The starting design is a 113-residue nanobody that sits against the β-strands of UPF0235 protein SAMN02745702_02688, from Desulfovibrionaceae, using all three CDR loops and part of its framework.

Target sequence: MPLPEYAKQHDSEHWTLDVWVQPGAKKSQVEGLHDGCLKIRLMAPAVENKANKALVAFIAKELSLKKNKVQIFRGEKNRRKTVMVEAGAEPSWPV

Starting design: QVQLQESGGGLVQAGGSLRLSCAASGNAFSDDIMGWYRQAPGKEREFVAAISYGGNTRYADSVKGRFTISRDNAKNTVYLQMNSLKPEDTAVYYCASLLSGYWGQGTQVTVSS

This is the structural model for those sequences.
């Protein structure tokens, strides 16, 4: 099956996701696509470390992965981020 | 145009060390995730290590504790320090820019018993 626009596979166990993050939401949820990124609203304050921790936890839960398999690799200080995930099989992509 | 050029490969005895370098030109290095892969004869290419522009790293389980990836952003260069080498580390090692998808030509590492 083709990968969604926001995802790339690098090898049998590694993918990256481009995400667009909007902090300060009342509920964390996937909100579809934004400019080719997976748009995510986060229930977290607009404070860099807390938002980044919440993002990692949210993605880990959405993809049924342990938190240590999910890492922000690019854009730590930006709304647009690249997240690397390690998994034994292709994740179930939210959209 | 992006070019990645590996160096530092060679023949080394088991237990020895080597340091691989990957020089990037063009915009391969700009804020990209840089990585090392390897391919032994008759096997699929496998992940070794990756490093973000900000210095976050990830390693294959088979090399954790023995290999260290690093980068010098001012020199557009990525390194792989390989310690405690084993015959099973014998492979062609490739540098890659993961998001932009460019690959080097590879450098041979041969570990004799």
């Amino acid at each position: 099956m083709p990968l969604p626009e926001y995802a790339k596979q690098h090898d049998s166990e590694h993918w990256t996701l481009d995400v667009w993050v909007q902090p300060g939401a009342k509920k964390s949820q996937v909100e579809g696509l934004h400019d080719g990124c997976l748009k995510i609203r986060l229930m977290a304050p607009a404070v860099e470390n807390k938002a980044n921790k919440a993002l990692v936890a949210f993605i880990a839960k959405e993809l049924s992965l342990k938190k240590n398999k999910v890492q922000i690799f690019r854009g730590e200080k930006n709304r647009r981020k690249t997240v690397m995930v390690e998994a034994g099989a292709e994740p179930s992509w939210p959209v | 145009q992006v070019q990645l050029q590996e160096s530092g490969g060679g023949l080394v005895q088991a237990g020895g060390s080597l340091r691989l370098s990957c020089a990037a030109s063009g915009n391969a290095f700009s804020d990209d995730i840089m990585g090392w892969y390897r391919q032994a004869p008759g096997k699929e290419r496998e992940f070794v290590a990756a490093i973000s522009y900000g210095g976050n790293t990830r390693y294959a389980d088979s090399v954790k504790g023995r290999f260290t990836i690093s980068r010098d952003n001012a020199k557009n260069t990525v390194y792989l320090q390989m310690n405690s080498l084993k015959p099973e580390d014998t492979a062609v090692y490739y540098c890659a820019s993961l998001l932009s998808g460019y690959w080097g030509q590879g450098t041979q590492v041969t570990v004799s018993s």

None of these binders was made or assayed, so all structures and binding effects are computed predictions. Residues are numbered sequentially along each chain, without an antibody numbering scheme.

The binder's I33 and S52 rest against the target's F73, while D31 in CDR1 forms a salt bridge with target R74. In CDR2, N56, T57 and R58 make polar contacts. Framework residues Y37 and F47 meet target H10, D11 and H14, and CDR3 contributes two leucines, L98 and L99.

## Variant 1: N56I and L99A

Together, N56I in CDR2 and L99A in CDR3 give a large predicted loss. N56 hydrogen-bonds to target E76 and the I72 backbone, while L99 lies against target T16, R74 and T82. The variant cannot be placed reliably, and either the missing amide or the shortened side chain could be responsible.

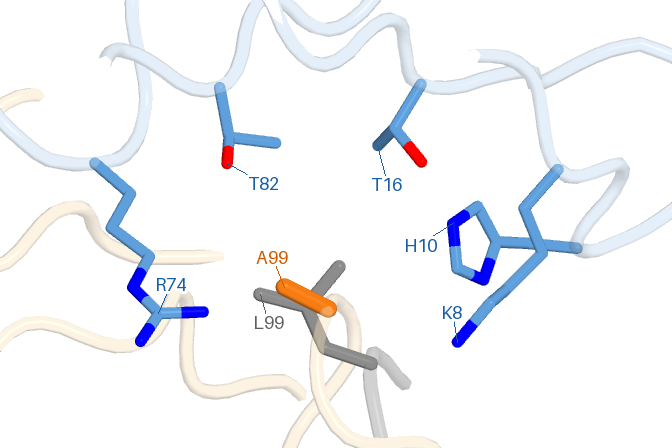
L99A near target K8, T16, R74 and T82, with the old side chain in gray, the new in orange and target residues in blue. Only one of the repeated predictions is pictured each time, with dashes for its possible hydrogen bonds; a bond that most other predictions lack is treated as absent in the text.

## Variant 2: S52D

S52D in CDR2 also brings a large predicted loss. Serine touches target F73, and no dependable binding mode emerges with aspartate. A larger, charged group is probably hard to accommodate beside this aromatic ring.

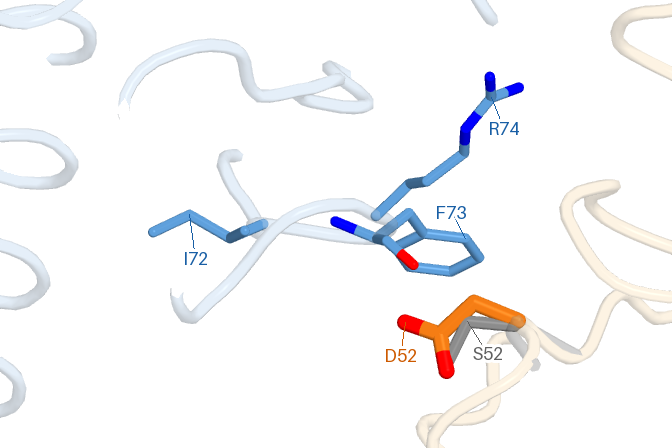
S52D laid onto the earlier design's pose, beside target I72, F73 and R74.

## Variant 3: D31Y and L99I

A large loss is predicted for D31Y with L99I. Tyrosine cannot keep the salt bridge to target R74, and isoleucine reshapes the side chain touching that same arginine. The resulting complex is uncertain, and the two effects cannot be separated.

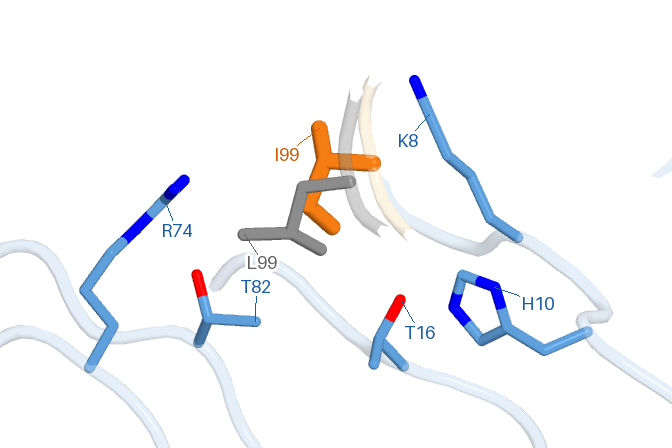
L99I with target T16, R74 and T82.

## Variant 4: L99V

On its own, L99V causes a large predicted loss, and the nanobody's placement becomes doubtful. Valine is hydrophobic but shorter, so it may fail to span target T16, R74 and T82 as leucine does.

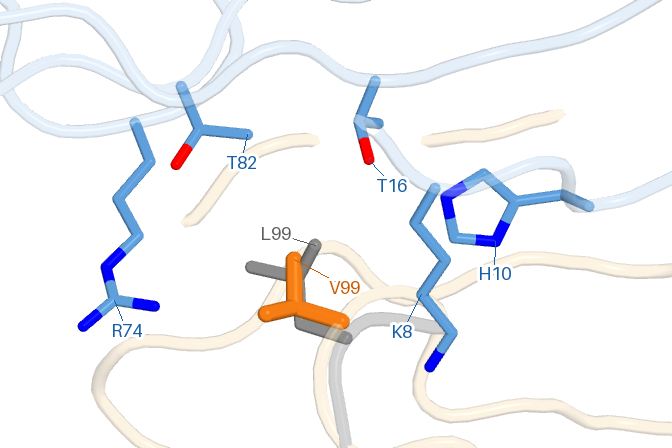
L99V among target K8, H10, T16, R74 and T82.

## Variant 5: L99Y

L99Y gives a predicted loss, though a milder one than valine. Tyrosine's contacts cannot be assigned with confidence. Its ring may supply some of leucine's reach while fitting less well between target T16, R74 and T82.

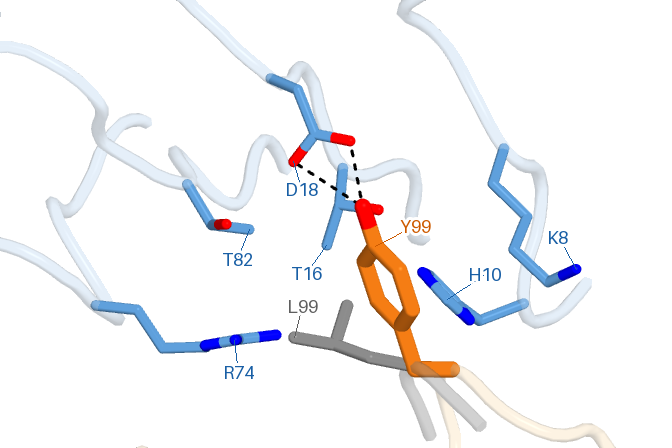
L99Y near target T16, D18, R74 and T82.

## Variant 6: D31S and I33L

Pairing D31S with I33L in CDR1 leads to a large predicted loss, with no trustworthy model of the complex. Serine removes the charge facing target R74, and leucine changes the shape presented to target F73. Either could matter.

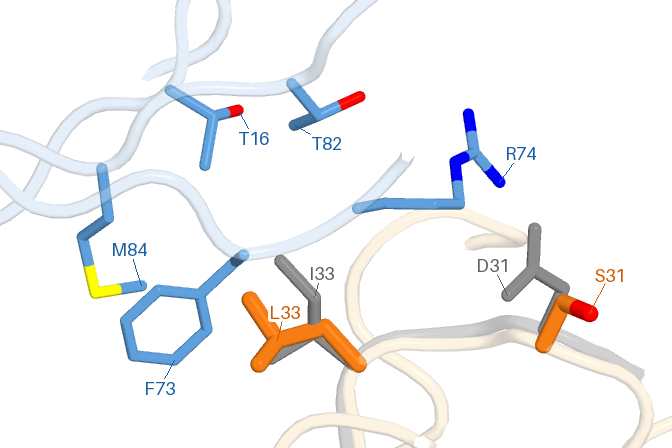
I33L and D31S with target F73, R74 and M84.

## Variant 7: L99S

For L99S, the predicted loss is large and the binding geometry unresolved. A small hydroxyl side chain presumably leaves bare the target surface that leucine covers at T16, R74 and T82.

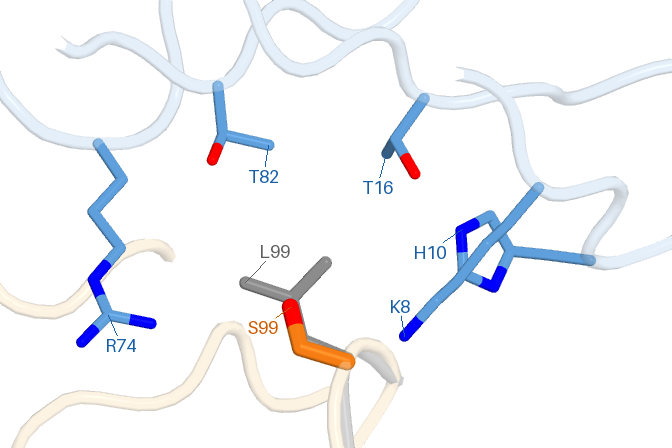
L99S beside target T16, R74 and T82.

## Variant 8: A50L and N56Q

A50L and N56Q, both in CDR2, yield a predicted gain. Alanine only grazes target F73, whereas leucine reaches target H14 and M84. Glutamine keeps the hydrogen bonds to target I72 and E76, adds one to Q71 and leans on F73.

Elsewhere, binder D31 loses its backbone hydrogen bond to target R74, and binder Y37 its bond to the target H10 backbone. The fuller CDR2 contact seems to outweigh this, though neither mutation can be credited alone. Both are carried forward.

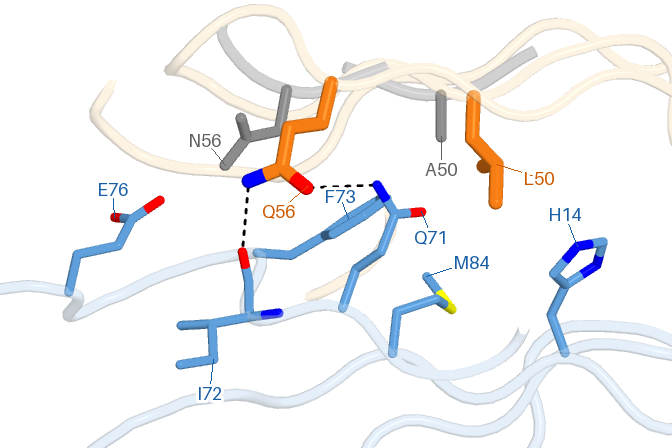
N56Q and A50L with target H14, Q71, I72, F73, E76 and M84.

## Variant 9: L99N

Against the new best design so far, L99N shows a large predicted loss and no reliable docking arrangement. Asparagine resembles leucine in outline but is polar, which suggests that the patch around target R74 prefers a nonpolar partner.

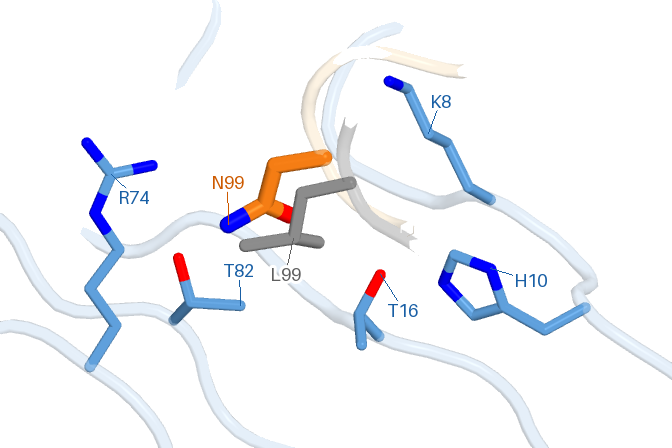
L99N near target T16, R74 and T82.

## Variant 10: Q56I and L98S

Combining Q56I with L98S produces a large predicted loss. Isoleucine lacks the amide that bonds to target Q71, I72 and E76, and serine offers less surface than leucine to target H10. The modelled interface is too uncertain to show which matters more.

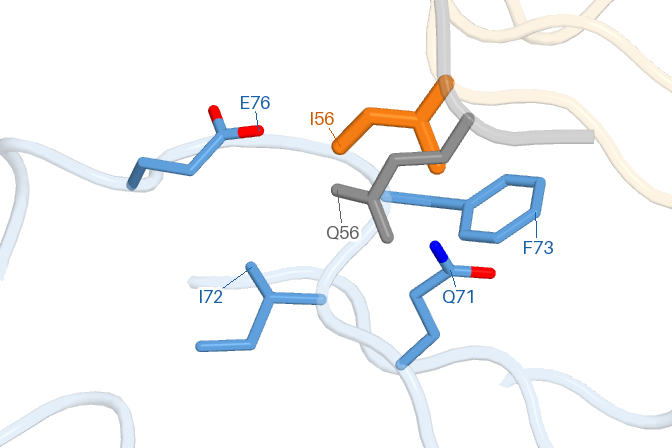
Q56I with target Q71, I72, F73 and E76.

## Variant 11: R58Q

R58Q in CDR2 gives a predicted gain. Arginine forms a salt bridge with target E86 and hydrogen bonds with Q71 and the N68 backbone, but it also lies near the target's positive K69. Glutamine instead hydrogen-bonds to target H14 and touches F73. Relief of charge repulsion may help to repay the lost salt bridge, and the mutation is kept.

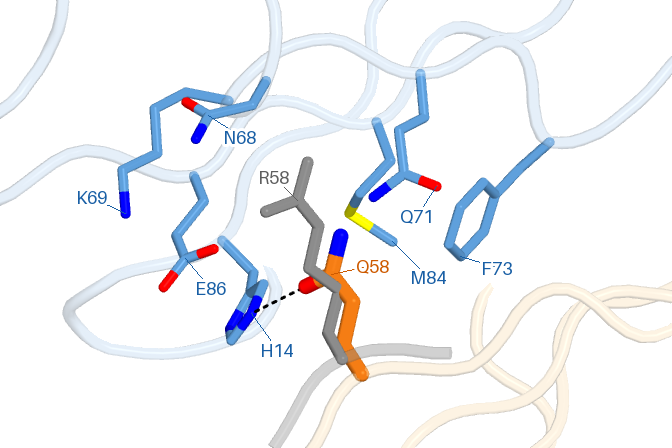
R58Q among target H14, K69, Q71, F73 and E86.

## Variant 12: D31Q and L98I

D31Q with L98I results in a large predicted loss. Glutamine has no charge to pair with target R74, and isoleucine may meet target H10 less well than leucine. Without a credible bound structure, both explanations remain tentative.

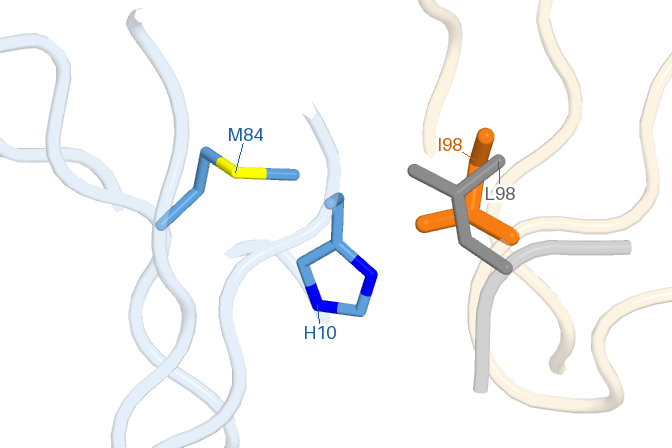
L98I beside target H10 and M84.

## Variant 13: I33N and S52G

The predicted loss from I33N with S52G is again large, and the variant's position on the target is unclear. In the best design so far, I33 covers target F73 and M84, and S52 also touches F73. A polar amide could suit this hydrophobic patch poorly, but the pair does not isolate that effect.

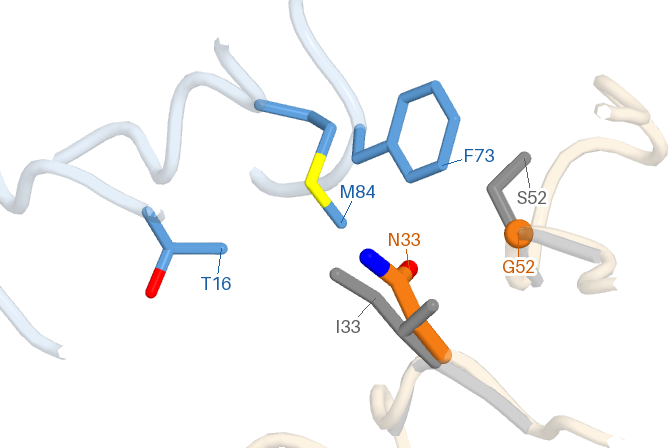
I33N and S52G laid onto the earlier design's pose, near target T16, F73 and M84.

## Variant 14: Q56N and Q58M

A gain is predicted for Q56N with Q58M. By this stage Q56 only rests on target F73; restoring asparagine keeps that contact and recovers the hydrogen bond to the I72 backbone. Methionine gives up glutamine's bond to target H14 and stretches across Q71, F73, M84 and E86, where its flexible, nonpolar chain plausibly fits well.

Binder T57 regains a backbone hydrogen bond to target Q71, while binder L99 loses contact with target T16 and T82. Both mutations are retained, their separate contributions unknown.

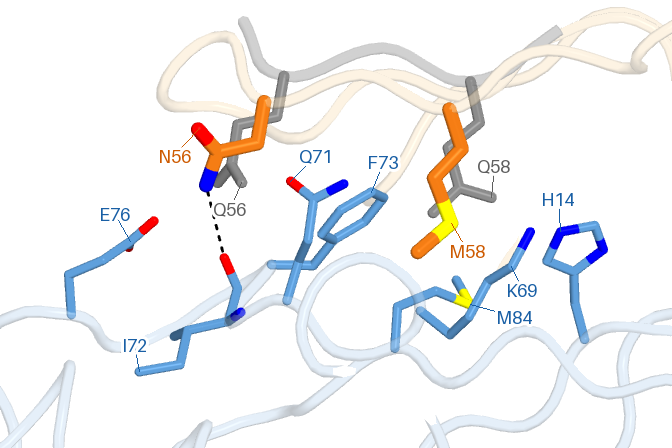
Q58M and Q56N with target H14, Q71, I72, F73 and M84.

## Variant 15: L99P

L99P incurs a large predicted loss. Proline contacts target K8 and H10, leaving leucine's site on R74. Binder D61 gains a salt bridge to target K69, but binder I33, N56 and M58 lose their contacts with target M84, I72 and Q71, respectively. Proline's rigid backbone may therefore alter how the whole nanobody sits.

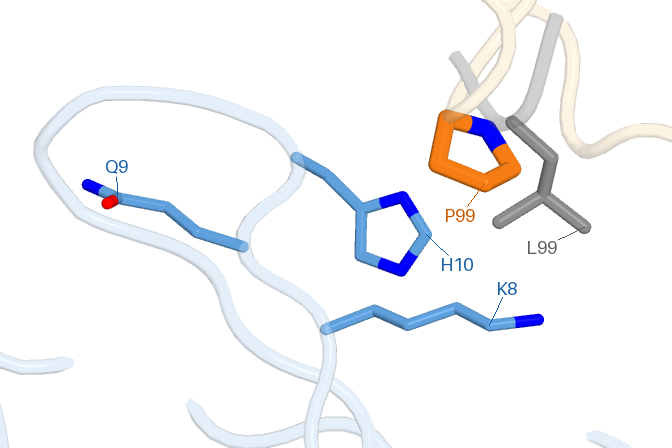
L99P near target K8, Q9 and H10, with the old binder laid onto the new pose.

## Variant 16: S52G

S52G alone brings a large predicted gain and is carried forward. Glycine keeps little of serine's contact with target F73, but the neighbouring binder residue Y53 now forms a main-chain hydrogen bond with the F73 backbone. Removing the side chain probably gives the loop room or flexibility to meet the strand. This also points to I33N as the liability in variant 13, although positions 56 and 58 differ between the two backgrounds.

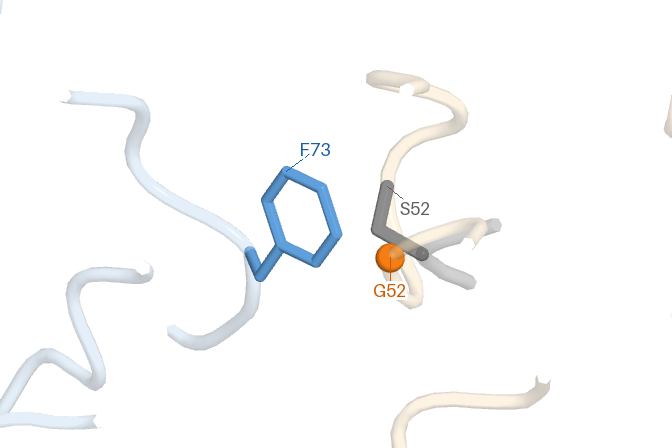
S52G beside target F73.

## Variant 17: I51W and Y53L

I51W with Y53L, both in CDR2, gives a predicted loss. Tryptophan, like isoleucine, scarcely reaches target F73. Leucine preserves the main-chain bond to F73 and adds contact with target R74, while binder D31 stops packing against that arginine. These small changes do not clearly explain the result.

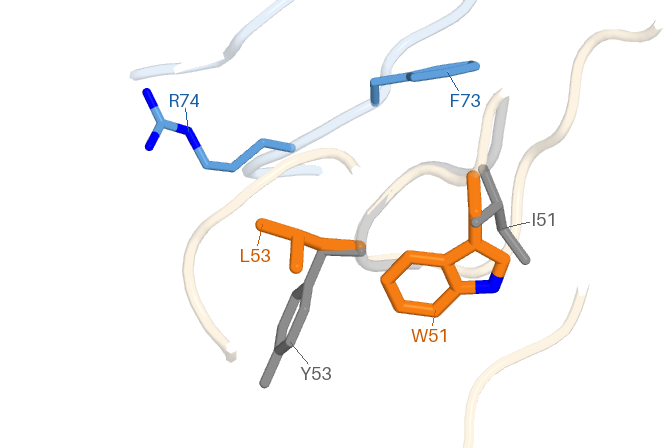
Y53L and I51W with target F73 and R74.

## The final design

The best design overall is variant 16, a large predicted gain over the start, with a confidently modelled interface. It carries A50L, S52G and R58M, with position 56 back at asparagine.

Final sequence: QVQLQESGGGLVQAGGSLRLSCAASGNAFSDDIMGWYRQAPGKEREFVALIGYGGNTMYADSVKGRFTISRDNAKNTVYLQMNSLKPEDTAVYYCASLLSGYWGQGTQVTVSS

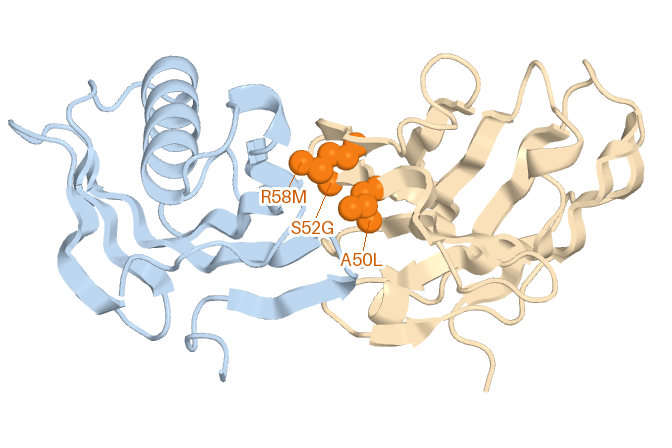
The final complex, with the target in pale blue, the binder in pale orange and side chains that differ from the start as orange spheres.

The predictions favor a binder that covers target F73 and M84 with hydrophobic side chains, here I33, L50 and M58. They also favor hydrogen bonds along the target's Q71–F73 strand, from an amide at binder position 56 and the backbones of Y53 and T57, with glycine at 52 apparently allowing the close approach. Around this core, the binder's acidic D31 and nonpolar L99 engage target R74, while its L98, Y37 and F47 meet target H10, D11 and H14, respectively.

The predictions disfavor aspartate at binder position 52, every tested replacement of L99, and probably a positive charge at 58, near target K69. Changes to D31, I33 or L98, and isoleucine at 56, also accompany predicted losses, although that evidence comes only from paired mutations.